Scientist: One lysine on human cytochrome c oxidase assembly factor 8 (COA8) meets a tryptophan, an aspartate and the backbone of our antibody Fv all at once.

The target sequence is: APERGAERRDTAPSGVSRFCPPRKSCHDWIGPPDKYSNLRPVHFYIPENESPLEQKLRKLRQETQEWNQQFWANQNLTFSKEKEEFIHSRLKTKGLGLRTESGQKATLNAEEMADFYKEFLSKNFQKHMYYNRDWYKRNFAITFFMGKVALERIWNKLKQKQKKRSN

The starting Fv is: VH: EVQLVESGGGLVQPGRSLRLSCAASGFTFSSYAMNWVRQAPGKGLEWVSYISGSGGSTSYADSVQGRFTISRDNGKNSLYLQMNSLRAEDTALYFCARDSEYGDWAFDYWGQGTMVTVSS VL: QSELTQPRSVSGSPGQSVTISCTGTSSNIGAGYDVHWYQQHPGKAPKLLISDNSNRPSGVPDRFSGSKSGNTASLTISGLQAEDEADYYCQSYDSSLDAYVFGTGTDVTVL

Modelled complex:
Amino acid sequence: APERGAERRDTAPSGVSRFCPPRKSCHDWIGPPDKYSNLRPVHFYIPENESPLEQKLRKLRQETQEWNQQFWANQNLTFSKEKEEFIHSRLKTKGLGLRTESGQKATLNAEEMADFYKEFLSKNFQKHMYYNRDWYKRNFAITFFMGKVALERIWNKLKQKQKKRSN
Amino acid sequence: EVQLVESGGGLVQPGRSLRLSCAASGFTFSSYAMNWVRQAPGKGLEWVSYISGSGGSTSYADSVQGRFTISRDNGKNSLYLQMNSLRAEDTALYFCARDSEYGDWAFDYWGQGTMVTVSS
Amino acid sequence: QSELTQPRSVSGSPGQSVTISCTGTSSNIGAGYDVHWYQQHPGKAPKLLISDNSNRPSGVPDRFSGSKSGNTASLTISGLQAEDEADYYCQSYDSSLDAYVFGTGTDVTVL
């Protein structure tokens, strides 16, 4: 199966395409960037004889991906909305229009925008601290289950090798 | 300190709809998958529906598939069960249950339940 | 329809040990899925008693123990006390149904 970035954006149908992984892939598949989060989804391979541990690992990876995509999609939308509101408010205070004489959206300079970035980071500090904590907890859990799956596969190979010798 | 409080139960006629709610507090709601489990009077526990922490994955018992819809609002720390086309056999005490953290798939906290009675 | 099979009732005298069986199939317990146990007193919500076959959550007395072998899980109550009189349910996951499944329930009576 293709690795991250193997599926190019210019080959996907524009605007209305559904993520379309290859059928019967024996490997995980990485799709195009999500519109809102900018993260690339992983589509996980499900083997026919998936063990309970393998299933737990796959579902944990899937939920972690969805959680991560949801967080960043929400943060990106909040950032964009609040940035426009801040610019709009400051332009009104200065008695300026929302658009330039050329019809383009009016902007603030970097010094003026520094207040926005400072306020946004301060306002969202606690939310990002909890995100980082949960991110590490999730990744430690995934690593733990990856280790258990690896041990299970080694044990199954030894059992299969032992069965062949007895036949 | 983990609390789950169900509401929205009541007496309804067959074929009608009802929406259950579960208010969660004392934990990071969005980090936990949630379940509905029901218990008919004098009977055992029956799993009804599951929803992942993000809300991206759902599943249903065969007995309610196509009639019930589980959803959540992580901004309001609330879990929902929309029950359509209710039948007499849906009569039960409905529990909201938290799925255990990461990988065990046990129900570690339960609400007290809300009673749904489907009768003509 | 897949339910895990439990005896309908079990009884014992104070101080005795009782064991509750929970028997599944090759698509749930027999496939290697973990078993969890719940205690439910009359009129109360269930409470998680044993998780992951044998793990005792904080606050559960050490007289409760669990095990699993093959298609069968067992809950043992050593040193039975009056407050142990309740209904007990096992629970697992079934891969063929893609669903959580509960046992039929066992009524424990203290004589």

What surrounds that lysine?

Colleague: Every structure and change in binding here is computed, not measured, and numbering runs sequentially along each chain. The lysine is target K56, on a helical surface. It pairs with light D34 and hydrogen-bonds to the heavy G103 backbone, while heavy W105 lies across target Q55, K56 and K59. Heavy Y102 rests against target L60, K137, R138 and A141, and heavy S54 hydrogen-bonds to target E63, E66 and Q70.

Scientist: What do heavy S100T and A106S do in CDR-H3?

Colleague: They rank slightly better, giving a new incumbent. Neither position holds a target contact before or after, and the heavy G103 bond to target K56 disappears, so the contacts don't explain the gain.

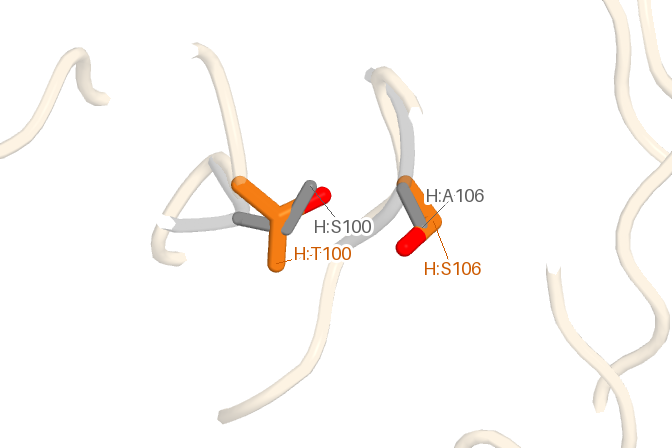
Heavy S100T and A106S, with old side chains gray and new ones orange; target residues, blue in close-ups, are too distant to appear. These views use one predicted model apiece and draw its polar contacts as dashes; a bond that most other predictions lack is treated as absent in the text.

Scientist: And heavy S30N in CDR-H1 with heavy D104S in CDR-H3?

Colleague: That pair is predicted to weaken binding greatly. Heavy S30 only grazes target R138, as heavy D104 does target K56. The variant has no reliable pose, and such marginal contacts offer little explanation.

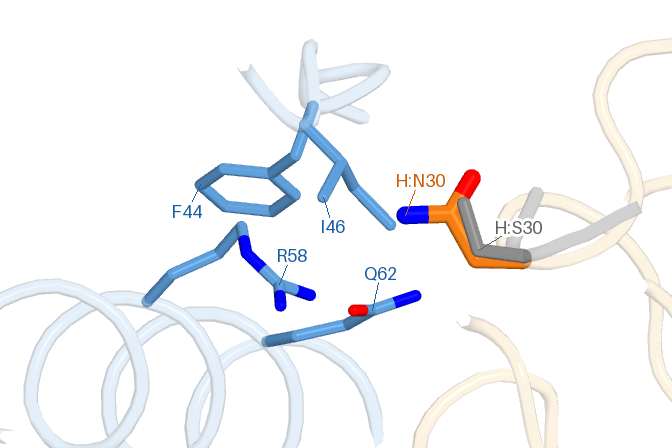
Heavy S30N in overlaid binders, with target F44, I46, R58 and Q62.

Scientist: What if heavy D104S comes with heavy S31N instead?

Colleague: It ranks far worse. In the incumbent, heavy S31 hydrogen-bonds to target D134. The longer asparagine might not fit that bond, but the new placement is too uncertain to tell.

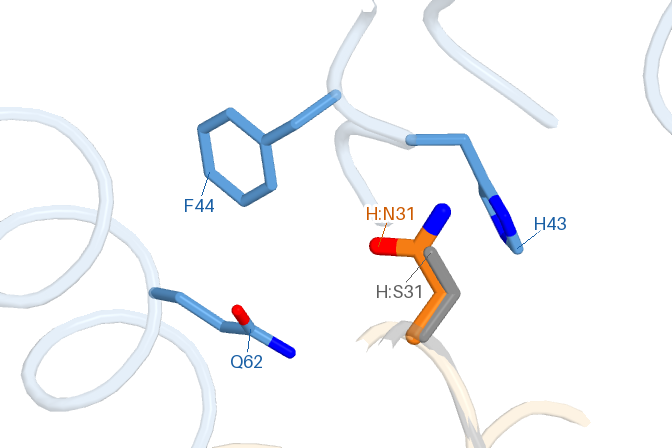
Heavy S31N in overlaid binders, with target H43, F44 and Q62.

Scientist: How about heavy D104S with heavy G53S, in CDR-H2?

Colleague: The modelled interaction gets much weaker, and the pose becomes doubtful. The glycine brushes target E63, and adding a side chain could crowd the loop, though this trial doesn't isolate that effect.

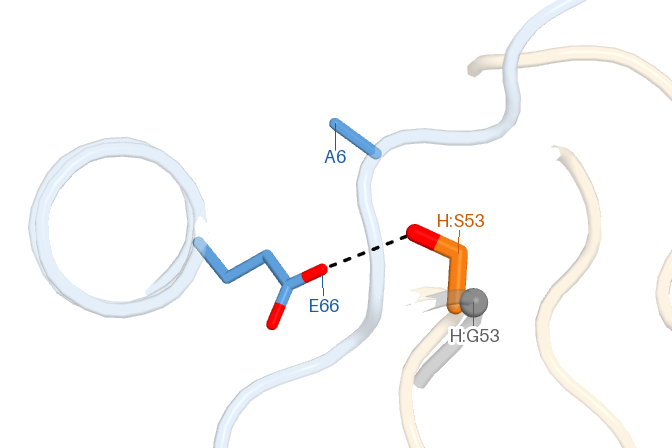
Heavy G53S in overlaid binders, with target A6 and E66.

Scientist: And heavy D104S with its neighbour, heavy W105F?

Colleague: That variant is predicted to bind more weakly, with no trustworthy pose. Phenylalanine offers less surface than tryptophan for covering target Q55, K56 and K59, but the recurring D104S is also a suspect.

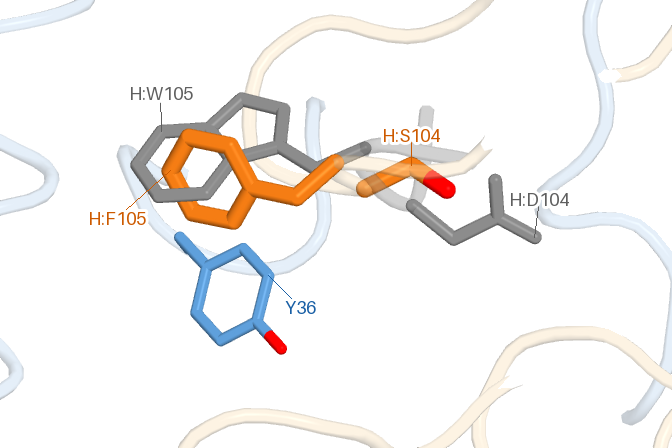
Heavy W105F and D104S in overlaid binders, with target Y36.

Scientist: What about heavy D104S with light D94E, in CDR-L3?

Colleague: It ranks slightly better, and both carry forward. Heavy 104 still just grazes target K56, light 94 has no lasting contact either way, and the heavy G103 bond to that lysine returns. Either the earlier partners of D104S do the damage, or light E94 compensates for the serine.

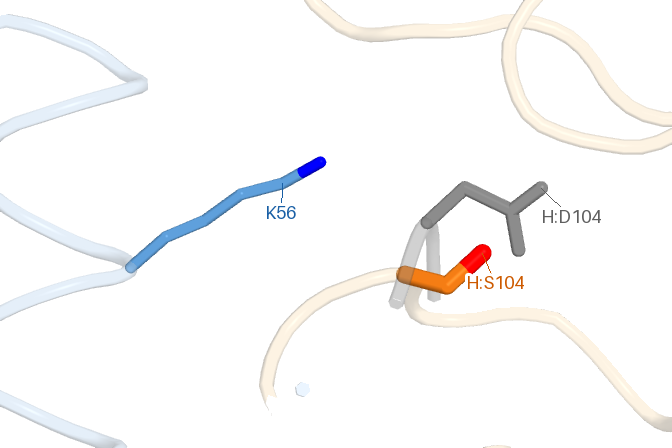
Heavy D104S beside target K56.

Scientist: How do light D52Y and S54D in CDR-L2 fare, together with light E94D?

Colleague: They are predicted to weaken binding sharply. None of the replaced residues steadily touches the target, and the variant cannot be placed reliably, so contacts leave this unexplained.

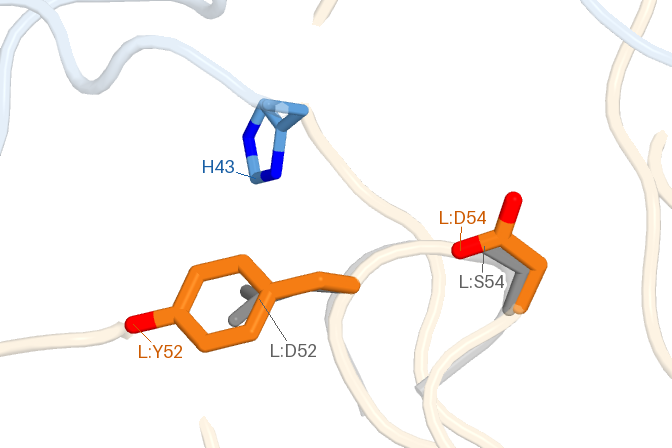
Light D52Y and S54D in overlaid binders, with target H43.

Scientist: What comes of heavy S57N, Y102V and W105E?

Colleague: The trio ranks worse, with an uncertain pose. Heavy S57 only skims target E66, but heavy Y102 covers target L60, K137 and R138, and heavy W105 covers target A1, Q55, K56 and K59. Trading both rings for a small branched side chain and an acid probably sacrifices packing.

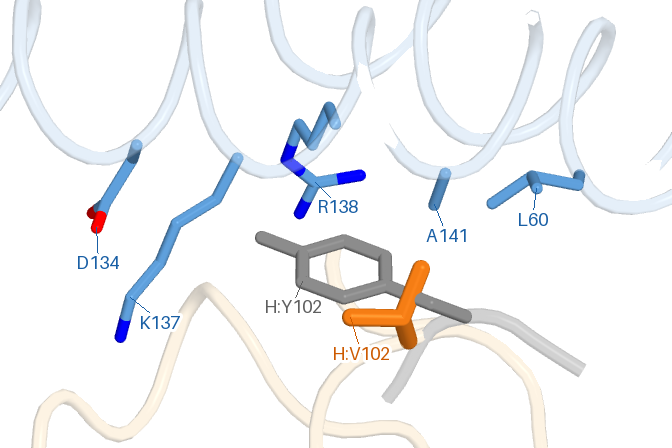
Heavy Y102V with target L60, D134, K137, R138 and A141.

Scientist: And heavy S54R in CDR-H2 with light E94D?

Colleague: Predicted binding is far weaker, and no dependable pose emerges. The serine nestles against target E66 and hydrogen-bonds to it and Q70, so arginine may be too bulky despite its complementary charge. However, this also restores heavy S104 with light D94, a pairing that has so far always ranked worse.

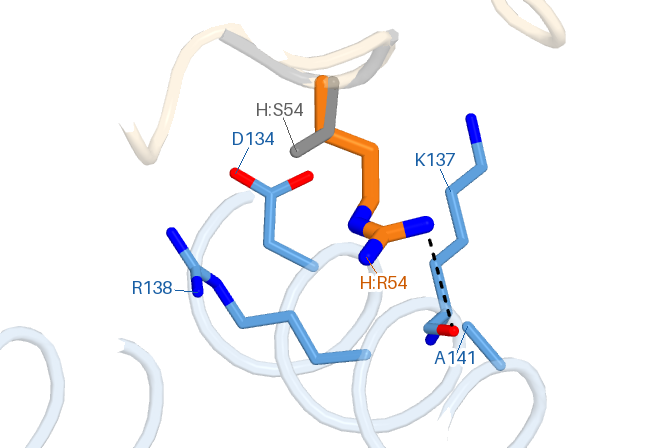
Heavy S54R in overlaid binders, with target D134, K137, R138 and A141.

Scientist: What happens with heavy T100A, S104P, S106E and F107L, plus light E94D?

Colleague: The set is predicted to strengthen binding and becomes the incumbent. Heavy P104 packs against target K56, which serine only grazed, while the other four positions stay without steady contacts. The pose shifts, and heavy E101 gains a salt bridge to target K137. Lost are the links from heavy S31 to target D134, heavy G103 to target K56, and light D98 to target K59. Proline may stiffen the loop, but no substitution earns the credit alone.

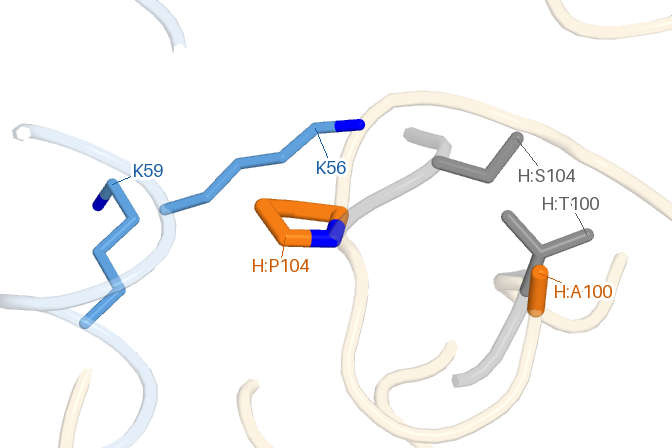
Heavy S104P and T100A in overlaid binders, with target K56 and K59.

Scientist: What about heavy A33G in CDR-H1, with heavy Y102F and L107F?

Colleague: That ranks far worse and lacks a convincing pose. Of the replaced residues, only the tyrosine holds contacts, with target L60 and A141. Phenylalanine keeps the ring, so the cause is unclear.

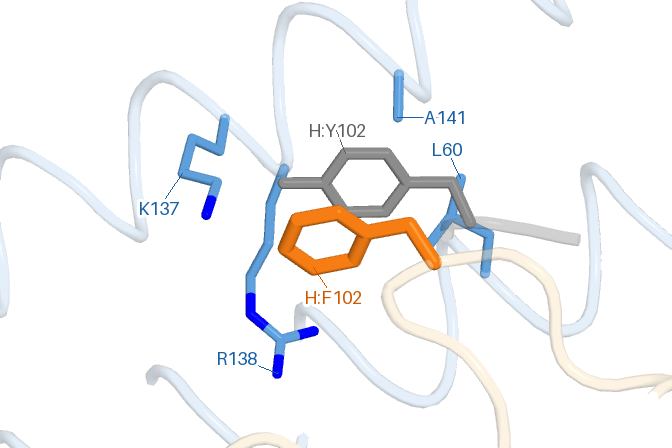
Heavy Y102F with target L60, K137, R138 and A141.

Scientist: And heavy W105Y alone?

Colleague: The modelled interaction gets far weaker, and the placement becomes unreliable. Tryptophan's fused rings span target Q55, K56 and K59, whose side chains have nonpolar stems beneath their polar tips. A single ring is apparently an inadequate replacement.

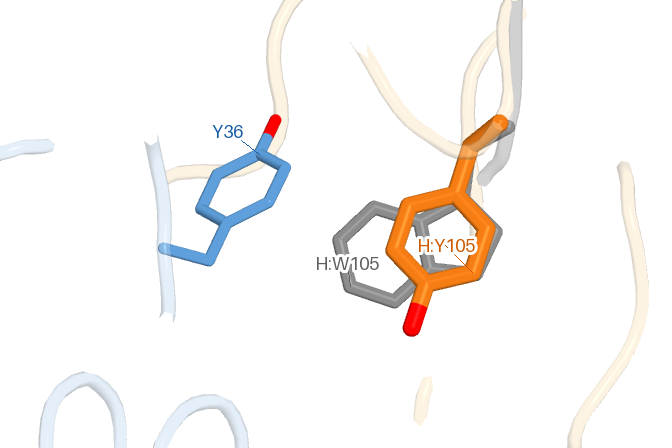
Heavy W105Y in overlaid binders, with target Y36.

Scientist: How does heavy S59E in CDR-H2 do with heavy Y102F?

Colleague: This design is predicted to bind more tightly and takes over as incumbent. Where serine had no steady contact, glutamate reaches target K59 and forms a salt bridge. Heavy F102 keeps target L60 and A141 and adds K137 and R138, suggesting the hydroxyl is dispensable. Either could drive the gain, and Y102F alone seems unlikely to explain its earlier trial.

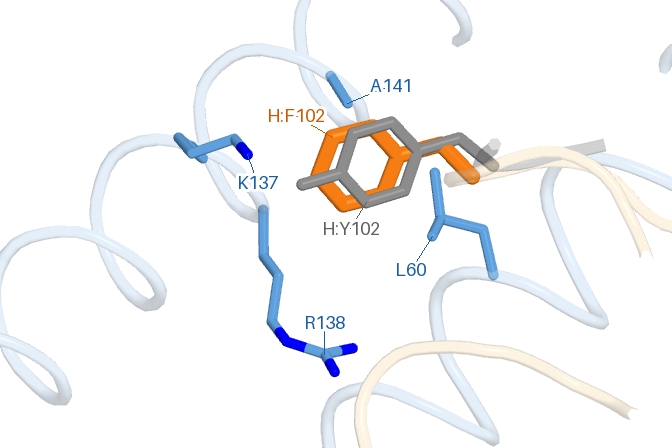
Heavy Y102F among target L60, K137, R138 and A141.

Scientist: What of heavy R98K and E106G, in CDR-H3?

Colleague: They rank far worse. Neither position engages the target before or after, yet heavy S54 loses its hydrogen bonds to target E63 and Q70. New bonds from heavy S31 to target D134 and R138, and from heavy Y50 to target E63, apparently don't compensate. An indirect effect on loop shape is plausible.

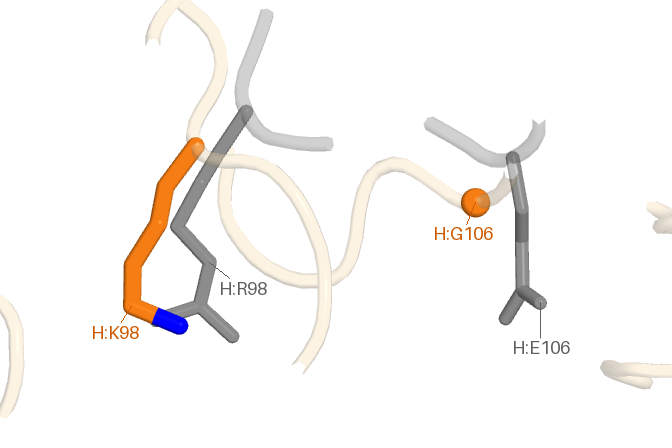
Heavy R98K and E106G, with no target residue near enough to draw.

Scientist: And heavy R98K by itself?

Colleague: It is predicted to weaken binding. Lysine keeps the charge and, like arginine, makes no steady target contact. Still, heavy F102 trades target L60 and R138 for F145, and heavy S54 stops packing against target E66. Arginine may help support the loops.

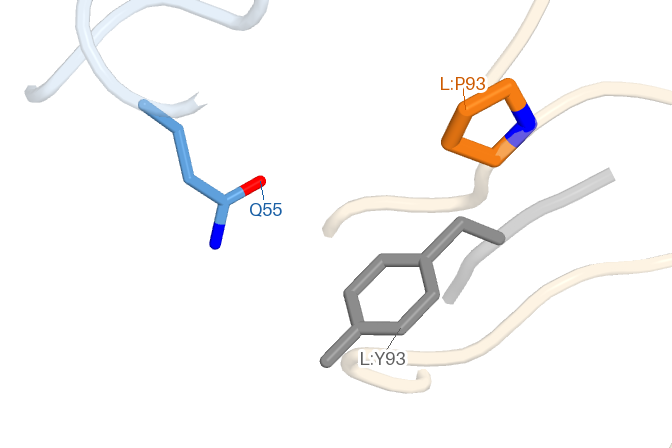
Light Y93P with target Q55.

Scientist: Before I weigh that, there is a trial that precedes heavy R98K alone: what does light Y93P do in CDR-L3?

Colleague: It ranks far worse, without a reliable pose. The tyrosine only brushes target Q55, so proline may instead distort the loop or remove internal support. Neither it nor heavy R98K is carried forward.

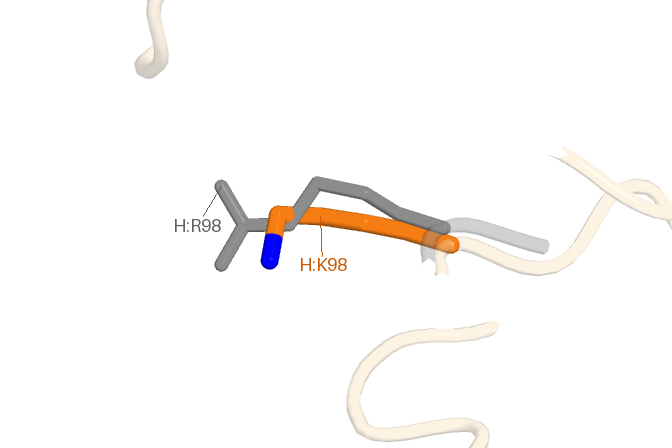
Heavy R98K, with no target residue near enough to draw.

Scientist: What does heavy P104S do?

Colleague: Predicted binding is essentially unchanged, and the incumbent stays. Packing against target K56 fades to a graze, and heavy W105 loses target K59. Proline therefore seems inessential in this background.

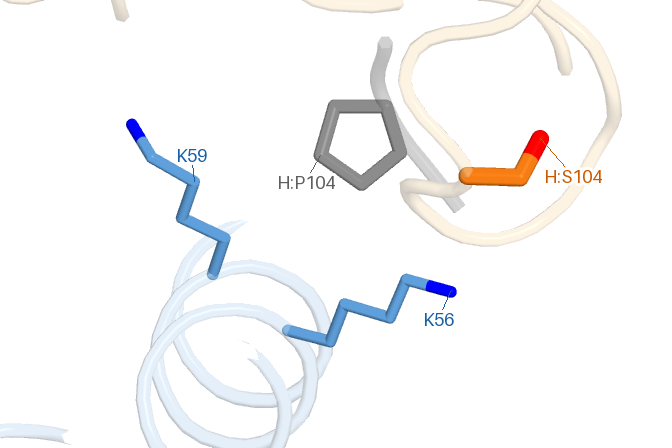
Heavy P104S with target K56 and K59.

Scientist: And heavy A33G alone?

Colleague: The modelled interaction gets weaker. Alanine has no steady contact, and glycine just brushes target E63. Heavy S31, G53 and N74 gain hydrogen bonds to target R138, E63 and Q70 respectively, but heavy S54 loses target E63 and heavy F102 loses target L60. The methyl group may help position those loops.

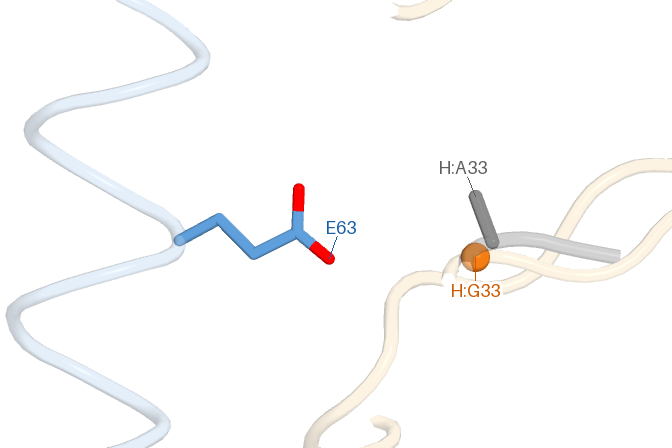
Heavy A33G with target E63.

Scientist: Which design ranks best overall?

Colleague: The one carrying heavy S59E, S100A, Y102F, D104P, A106E and F107L relative to the start, with the original light chain. It is predicted to bind far more tightly than the starting Fv, with moderate confidence in its interface.

Its sequence is: VH: EVQLVESGGGLVQPGRSLRLSCAASGFTFSSYAMNWVRQAPGKGLEWVSYISGSGGSTEYADSVQGRFTISRDNGKNSLYLQMNSLRAEDTALYFCARDAEFGPWELDYWGQGTMVTVSS VL: QSELTQPRSVSGSPGQSVTISCTGTSSNIGAGYDVHWYQQHPGKAPKLLISDNSNRPSGVPDRFSGSKSGNTASLTISGLQAEDEADYYCQSYDSSLDAYVFGTGTDVTVL

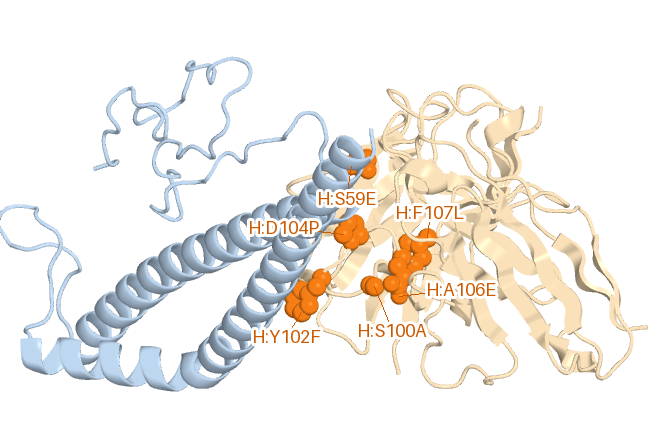
The final complex, with the target pale blue, the binder pale orange and side chains that differ from the start as orange spheres.

Scientist: So what does this target want from a binder?

Colleague: The predictions favor rings laid against long side chains, with acids nearby to meet the lysines. That means tryptophan at heavy 105 across target Q55, K56 and K59, and phenylalanine at heavy 102 against target L60, K137, R138 and A141. Glutamates at heavy 59 and 101 pair with target K59 and K137. A small serine at heavy 54 suits target E63, E66 and Q70, light Y33 meets target P52 and Q55, and heavy 104 accepts proline or serine.

They disfavor shrinking heavy W105, putting proline at light 93, and even the modest heavy R98K and A33G, at positions with no steady target contact. Variants that loosen heavy S54 rank worse in the final background, even when they gain contacts elsewhere.